# Nanobody design against hydantoin utilization protein C

Target, hydantoin utilization protein C from Actinomycetes: MCLGIPGQVVRMLEGYGGQLALVDVAGEHRKVNIGMLPEETFARGDWVIIHMGFVVEKTDKAGAAAAMSGLKLMGTGIGIEDPP

Starting nanobody (VHH): EVQLVESGGGVVQPGGSLRLSCAASGFTFSDYHMYWYRQAAGIERELIASILTDGSELYVKSVKGRFTISRDNSENTMYLQMNSLRAEDTGLYYCAKNKEGPEDVFSASGDFELYWGQGTLVTVSS

Predicted complex (target, then binder):
Amino acid sequence: MCLGIPGQVVRMLEGYGGQLALVDVAGEHRKVNIGMLPEETFARGDWVIIHMGFVVEKTDKAGAAAAMSGLKLMGTGIGIEDPP
Amino acid sequence: EVQLVESGGGVVQPGGSLRLSCAASGFTFSDYHMYWYRQAAGIERELIASILTDGSELYVKSVKGRFTISRDNSENTMYLQMNSLRAEDTGLYYCAKNKEGPEDVFSASGDFELYWGQGTLVTVSS
């Protein structure tokens, strides 16, 4: 499946039609576009999966951890950890 | 010089179909994600569909199943097939690409700056 980068919403940004959010991605705050999911609401603390600058899925902590494990296997050969 | 030229807009009855095209030049087309945005009167532009460099197609819920985005890298052209059109689909349709490339996995090209076409008008008359 398409791999996504996990992130956690910091806040919504004004402008851009309300289509941008600030998201914490691996300790860095990034502007990402939420416009692909206009029916969803996003708030501080929500977990998201990002692909190429776009949120493609709203998820939870477990889903974010799973996505991070997949990225670590690609980059380091070691996942974050066992799923619960 | 980057150019994006939309075409294919027009007046159509509800339930009808239109196919939009975006002819691109001035950059390596296959290296960039391409986007369709639309703007209804009095509303800011909204992203409705994206086609990524890996071939992935992304749609907002309101158009998913009715609209199909595609690209032909050999012709430097992106398309939007619009079926089952509704009055709320009326608006200016823009193709767009990120100013900076190749695409950044972590963000929408930093400040999310886009090149835009001039737009093509779609009117769904009731």
């Amino acid at each position: 499946m398409c791999l996504g980068i996990p992130g956690q919403v910091v806040r919504m940004l004004e402008g851009y039609g309300g289509q941008l959010a600030l998201v914490d991605v691996a300790g860095e705050h990034r502007k990402v576009n939420i416009g692909m999911l206009p029916e969803e609401t996003f708030a501080r603390g929500d977990w998201v999966i990002i692909h190429m600058g776009f949120v493609v899925e709203k998820t939870d902590k477990a889903g974010a951890a799973a996505a991070m494990s997949g990225l670590k296997l690609m980059g380091t050969g070691i996942g974050i950890e066992d799923p619960p | 010089e980057v150019q994006l030229v939309e075409s294919g807009g027009g007046v159509v009855q509800p339930g009808g179909s239109l196919r939009l095209s975006c002819a691109a030049s001035g950059f390596t087309f296959s290296d960039y994600h391409m986007y369709w945005y639309r703007q209804a009167a009095g509303i800011e532009r909204e992203l409705i569909a994206s086609i990524l460099t890996d071939g992935s197609e992304l749609y907002v819920k309101s158009v998913k199943g009715r609209f199909t985005i595609s690209r032909d890298n050999s012709e430097n052209t992106m398309y939007l097939q619009m079926n089952s059109l509704r009055a709320e689909d009326t608006g200016l349709y823009y193709c767009a690409k990120n100013k900076e490339g190749p695409e950044d996995v972590f963000s929408a090209s930093g400040d999310f700056e886009l090149y835009w076409g001039q737009g093509t008008l779609v009117t769904v008359s009731s």

Residues are numbered sequentially along each chain, not by an antibody scheme. Every structure and outcome here is a computed view of the interface, and none is a laboratory measurement.

The target site spans strands and loops. The strands supply hydrophobic Leu20, Phe54 and Val56 alongside polar His29, Arg30, Lys31, Asn33 and His51, while the loops include Tyr16, Gln19, Met36, Met52 and Gly53. The starting nanobody, which cannot be placed reliably on the target, is the current lead until a mutation improves on it.

## Design 1: Phe106 to Ile

If you change Phe106 to Ile in CDR3, predicted binding stays about level. Ile106 rests against target Arg30 and Gly53, but the starting pose is too uncertain to show what it replaces. The mutation is not kept.

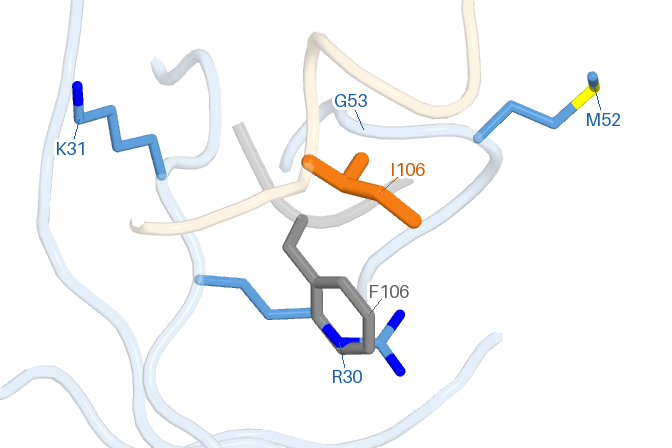
Phe106 to Ile near target Arg30, Lys31 and Gly53, with the old binder overlaid on the new pose, the old side chain gray, the new one orange and target residues blue. The close-ups each come from a single predicted structure, whose polar contacts are dashed; the text counts only contacts that most of the models share.

## Design 2: Ser50 to Leu

Ser50 to Leu is under evaluation, and the result is predicted to bind about as tightly as the current lead. This CDR2 side chain becomes larger and hydrophobic, but neither version has a dependable pose to interpret. Ser50 stays.

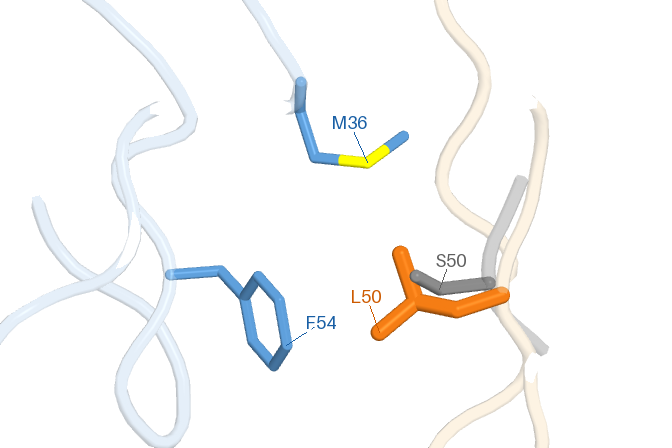
Ser50 to Leu, with target Met36 and Phe54.

## Design 3: Asp54 to Thr and Phe106 to Ser

For the variant combining Asp54 to Thr with Phe106 to Ser, the modelled interface binds worse. CDR2 loses a charge and CDR3 an aromatic ring. With no reliable placement before or after, the loss cannot be traced to either mutation, and both are dropped.

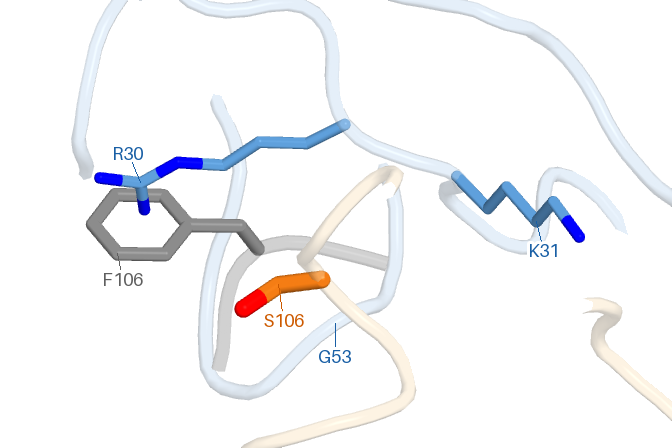
Phe106 to Ser near target Arg30, Lys31 and Gly53, with the old binder overlaid on the new pose.

## Design 4: Phe112 to Tyr

Taken alone, Phe112 to Tyr is expected to give much tighter binding than the current lead. The nanobody now settles into a defined pose, with this CDR3 ring against target Tyr16 and Leu20 and a hydrogen bond to target Asn33. Tyrosine suits a hydrophobic patch with a polar edge, and its hydroxyl may help establish the pose in this sequence. This design becomes the current lead.

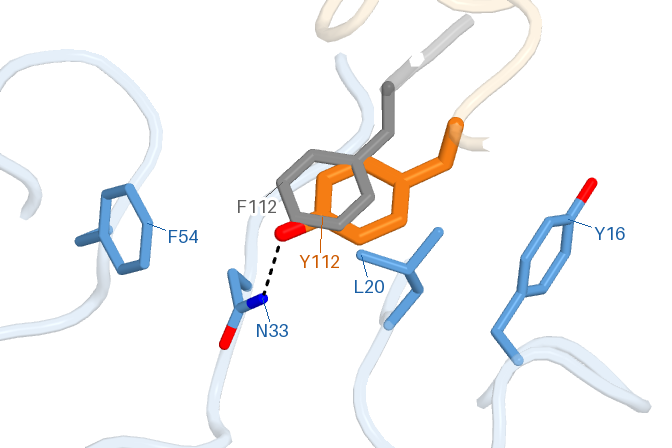
Phe112 to Tyr, with target Tyr16, Leu20 and Asn33.

## Design 5: Ala108 to Ile

Consider Ala108 to Ile in CDR3: relative to the current lead, predicted affinity is lowered. Ala108 touches target His29 and hydrogen-bonds through its backbone to target Lys31. Ile108 instead meets target Asn33, Gly53 and Phe54, while binder Val105 reaches target Met52. The bulkier residue seems to shift the loop into a less favorable arrangement, so Ala108 stays.

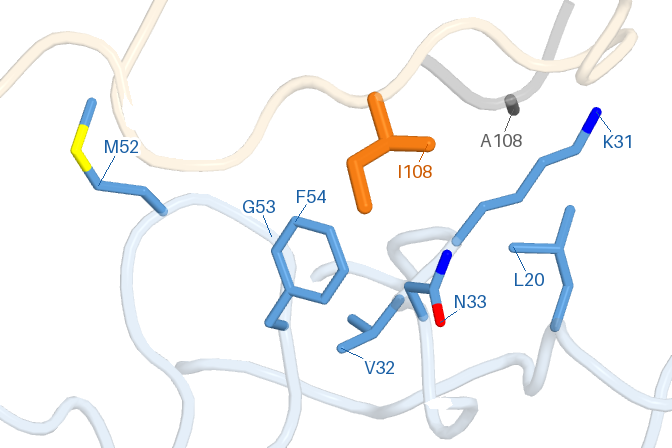
Ala108 to Ile near target Lys31, Asn33, Gly53 and Phe54, with the old binder overlaid on the new pose.

## Design 6: Leu52 to His

If you change Leu52 to His in CDR2, predicted binding falls sharply. Leucine covers target Met52 and Phe54, whereas the more polar histidine keeps only the methionine. Binder Asp54 also loses its hydrogen bond to target His51, and binder Tyr112 leaves target Leu20. New contacts from binder Leu47 to target Phe54 and binder Leu58 to target His51 apparently do not compensate. Leu52 is retained.

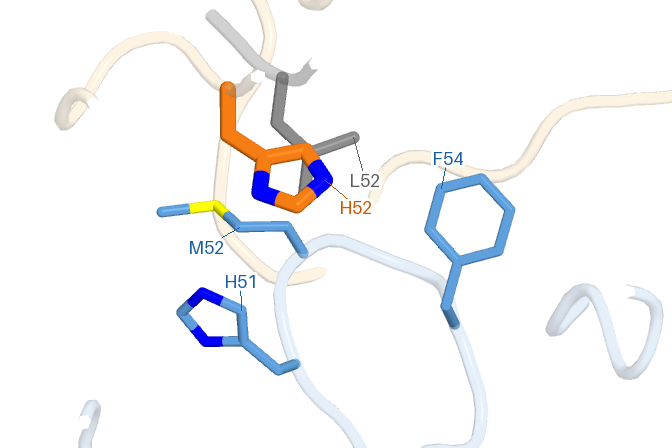
Leu52 to His, with target His51, Met52 and Phe54.

## Design 7: Tyr59 to Pro

Here the mutation is Tyr59 to Pro, and the model gives a far looser binder than the current lead. Tyr59, in CDR2, only grazes target Met36, yet the variant has no dependable pose. Proline restricts the backbone and removes an amide hydrogen, so it may distort the support for neighboring residues. It is discarded.

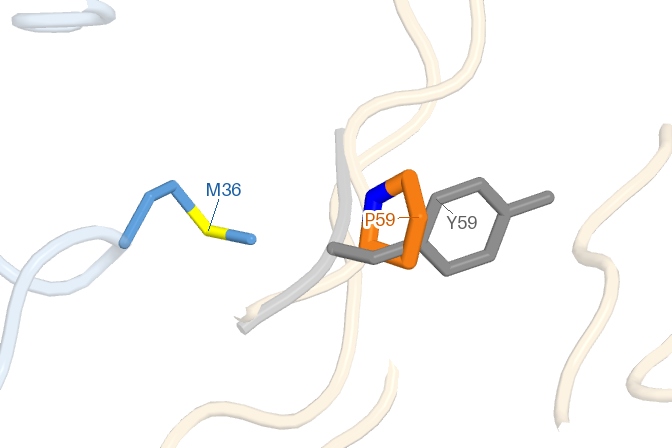
Tyr59 to Pro near target Met36, with the variant overlaid on the earlier design's pose.

## Design 8: Phe106 to Asp

For the Phe106 to Asp variant, the interface is predicted to bind far worse. Phe106 lies against target Gly53 and Phe54, and its backbone pairs with that of target Lys31. Asp106 trades these for contact with target Arg30, while the backbone of binder Tyr112 gains a hydrogen bond to target Tyr16. The negative charge may draw the loop toward the arginine and out of register. Phe106 stays.

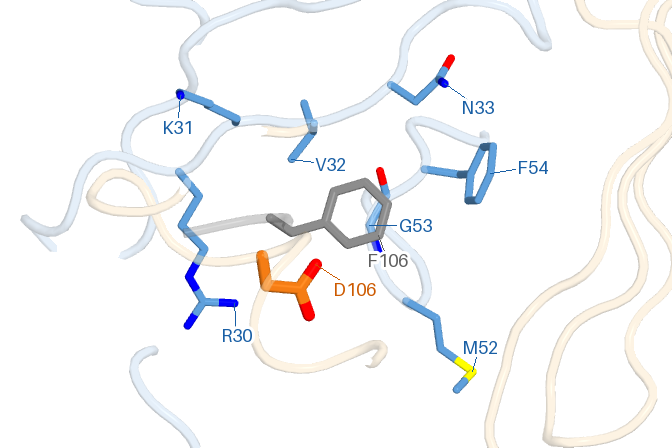
Phe106 to Asp, with target Arg30, Lys31, Gly53 and Phe54.

## Design 9: Asp104 to Val

On its own, Asp104 to Val is expected to tighten binding relative to the current lead. Neither residue holds a steady contact with the target, so the contacts do not explain the gain. Removing a charge or adding a branched side chain might influence the shape of CDR3. Val104 is carried forward.

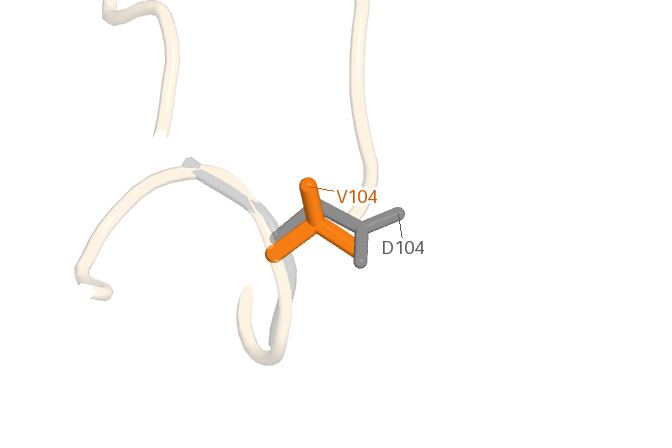
Asp104 to Val, with no target residue close enough to draw.

## Design 10: Leu52 to Ile

Consider Leu52 to Ile: computed affinity is lower than for the current lead. Both isomers touch target Met52 and Phe54, but with isoleucine, binder Asp54 loses its packing against the former and binder Phe106 against the latter. Together with design 6, this suggests that shape matters here as well as hydrophobicity. Leu52 remains.

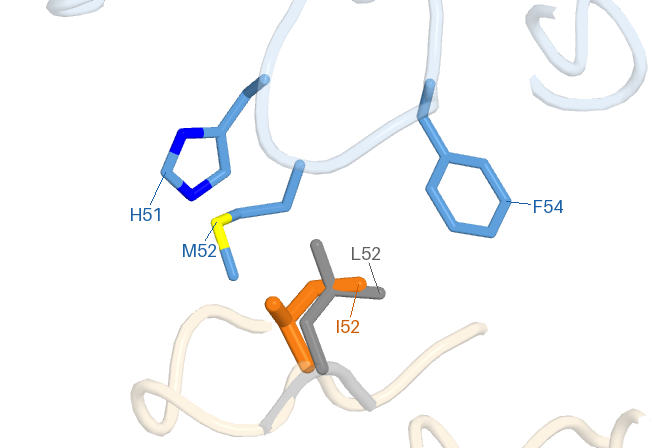
Leu52 to Ile, with target His51, Met52 and Phe54.

## Design 11: Val105 to Trp and Phe106 to Gln

If you change Val105 to Trp and Phe106 to Gln together, predicted binding goes up. Val105 only brushes target Lys31, whereas Trp105 lies against target Gly53, where the lack of a side chain can leave room for a broad ring.

Gln106 gives up packing against target Lys31 and Phe54 but keeps the backbone pairing with that lysine. It still touches target Gly53 and adds a hydrogen bond to its backbone. Elsewhere, binder Tyr37 meets target Gln19, and the backbone of binder Ser107 bonds to target Lys31. Neither mutation can be credited separately, and both enter the current lead.

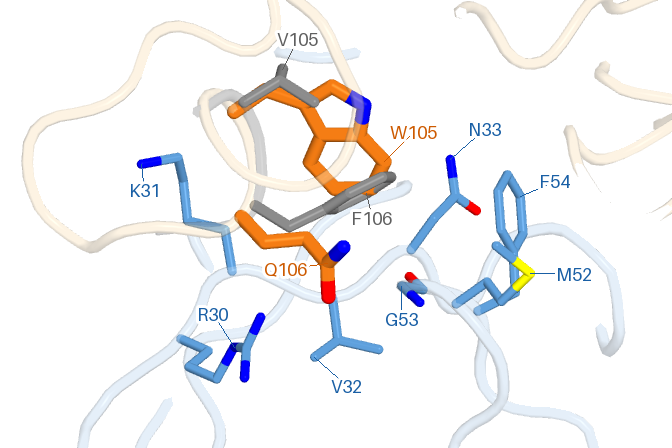
Val105 to Trp and Phe106 to Gln, with target Lys31, Gly53 and Phe54.

## Design 12: Ser50 to Ile

Ser50 to Ile is under evaluation, and the result is a much looser predicted binder than the current lead. Serine sits against target Phe54, and isoleucine also reaches target Met36. However, binder Asp54 and Ser56 lose their hydrogen bonds to target His51, and binder Tyr37 parts from target Gln19. In this pose, the extra bulk probably pushes CDR2 out of place. Ser50 stays.

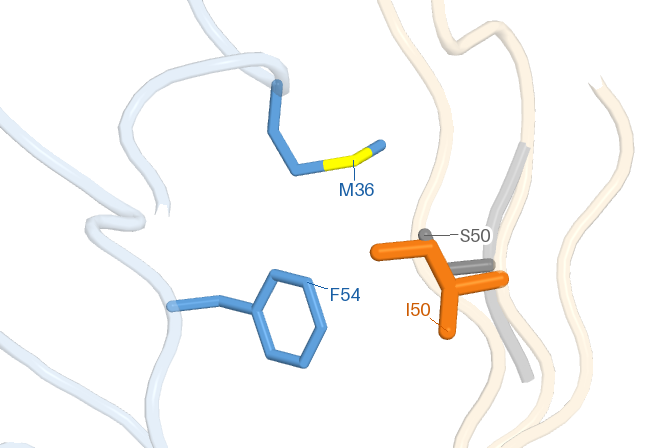
Ser50 to Ile, with target Met36 and Phe54.

## Design 13: Asp111 to Pro and Leu114 to Ile

For the variant with Asp111 to Pro and Leu114 to Ile, modelled binding is about the same. Asp111 skims target Tyr16, while Pro111 and both residues at binder position 114 make no lasting contact, which may explain the tolerance. Binder Tyr37 loses its packing against target Gln19, and binder Gln106 its hydrogen bond to target Gly53, at no evident net cost. Neither CDR3 mutation is kept.

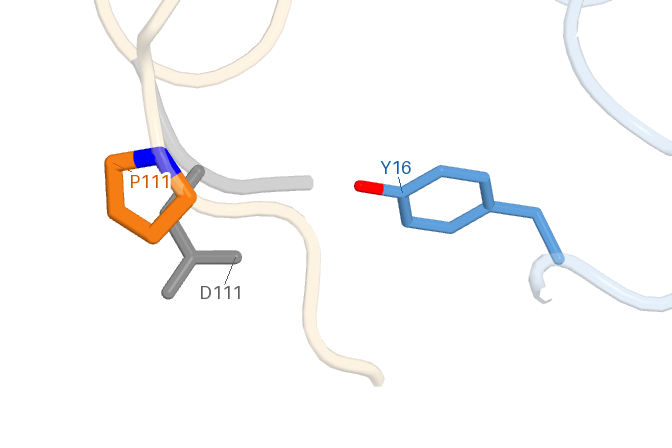
Asp111 to Pro, with target Tyr16.

## Design 14: Lys99 to Asp

Taken alone, Lys99 to Asp is expected to give far weaker binding than the current lead. Lys99 has no stable target contact, yet the variant can no longer be placed reliably. The contacts offer no explanation, although reversing a charge near the base of CDR3 could disturb the loop. Lys99 is retained.

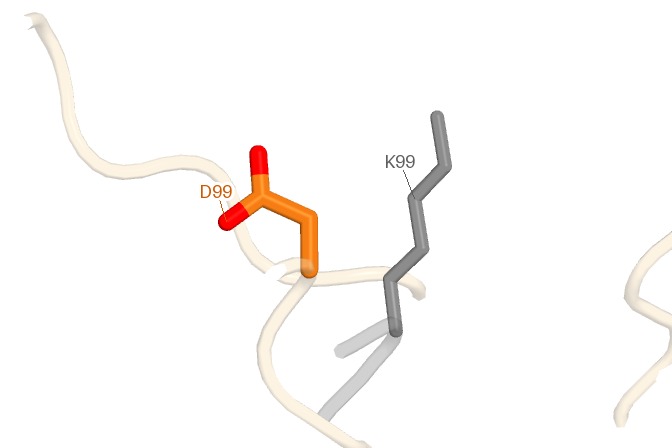
Lys99 to Asp, with no target residue near enough to show.

## Design 15: Tyr112 to Phe

Consider Tyr112 to Phe, which reverses design 4: predicted affinity is essentially unchanged from the current lead. The ring still rests on target Tyr16 and Leu20, without the hydrogen bond to target Asn33. Binder Gln106 gains contact with target Arg30 and loses its bond to target Gly53. The hydroxyl that mattered earlier now appears dispensable, perhaps because the intervening CDR3 mutations support the pose. Tyr112 stays.

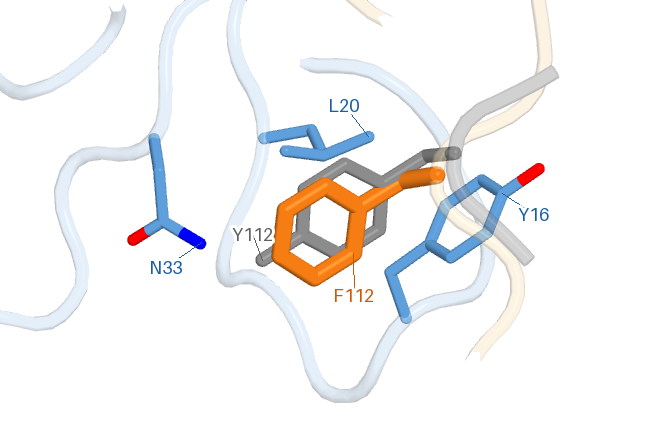
Tyr112 to Phe, with target Tyr16, Leu20 and Asn33.

## Design 16: Leu58 to Gln

If you change Leu58 to Gln in CDR2, predicted binding drops steeply. Leucine fits against target Met36, Phe54 and Val56. Glutamine loses the valine, and binder Tyr37 no longer packs against target Gln19. A polar amide is probably a poor match for this hydrophobic cluster, and Leu58 is kept.

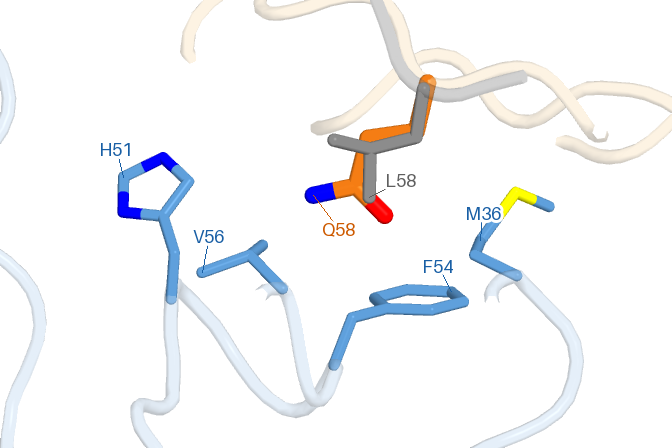
Leu58 to Gln, with target Met36, Phe54 and Val56.

## The final design

The best overall is design 11, carrying Asp104 to Val, Val105 to Trp, Phe106 to Gln and Phe112 to Tyr. It is predicted to bind far better than the start, with moderate confidence in the modelled interface.

Final sequence: EVQLVESGGGVVQPGGSLRLSCAASGFTFSDYHMYWYRQAAGIERELIASILTDGSELYVKSVKGRFTISRDNSENTMYLQMNSLRAEDTGLYYCAKNKEGPEVWQSASGDYELYWGQGTLVTVSS

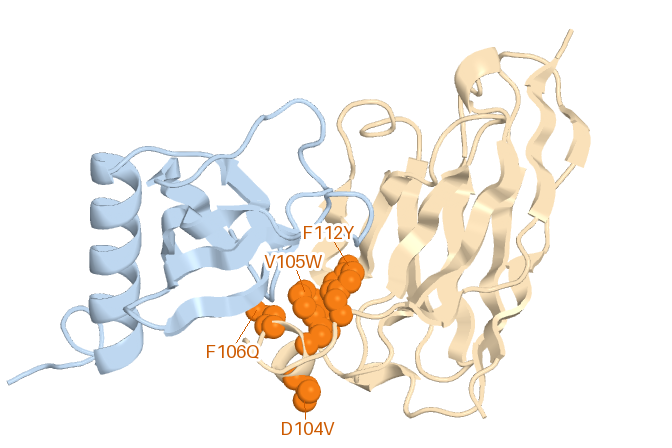
The whole final complex, with the target pale blue, the binder pale orange and side chains that differ from the start as orange spheres.

## What this target wants from a binder

The predictions favor close hydrophobic packing around target Phe54, Met52, Met36 and Val56. The binder supplies this with leucines at 52 and 58 and a small serine at 50, while its Asp54 and Ser56 hydrogen-bond to target His51. Binder His33, Tyr35, Tyr37, Leu47 and Val60 extend the interface but are untested.

In CDR3, they favor a backbone that hydrogen-bonds to target Lys31 through binder positions 106, 107, 108 and 110, with the Trp105 and Gln106 pair against target Gly53. An aromatic ring at binder position 112 covers target Tyr16 and Leu20, and tyrosine is the safer choice across the sequences tried. Binder Val104 and Lys99 are favored over aspartate despite making no steady contact.

The binder changes predicted to hurt are polar replacements at 52 or 58, isoleucine at 50, 52 or 108, proline at 59, and aspartate at 99 or 106. A new contact appears to be worth little if it displaces existing packing and hydrogen bonds.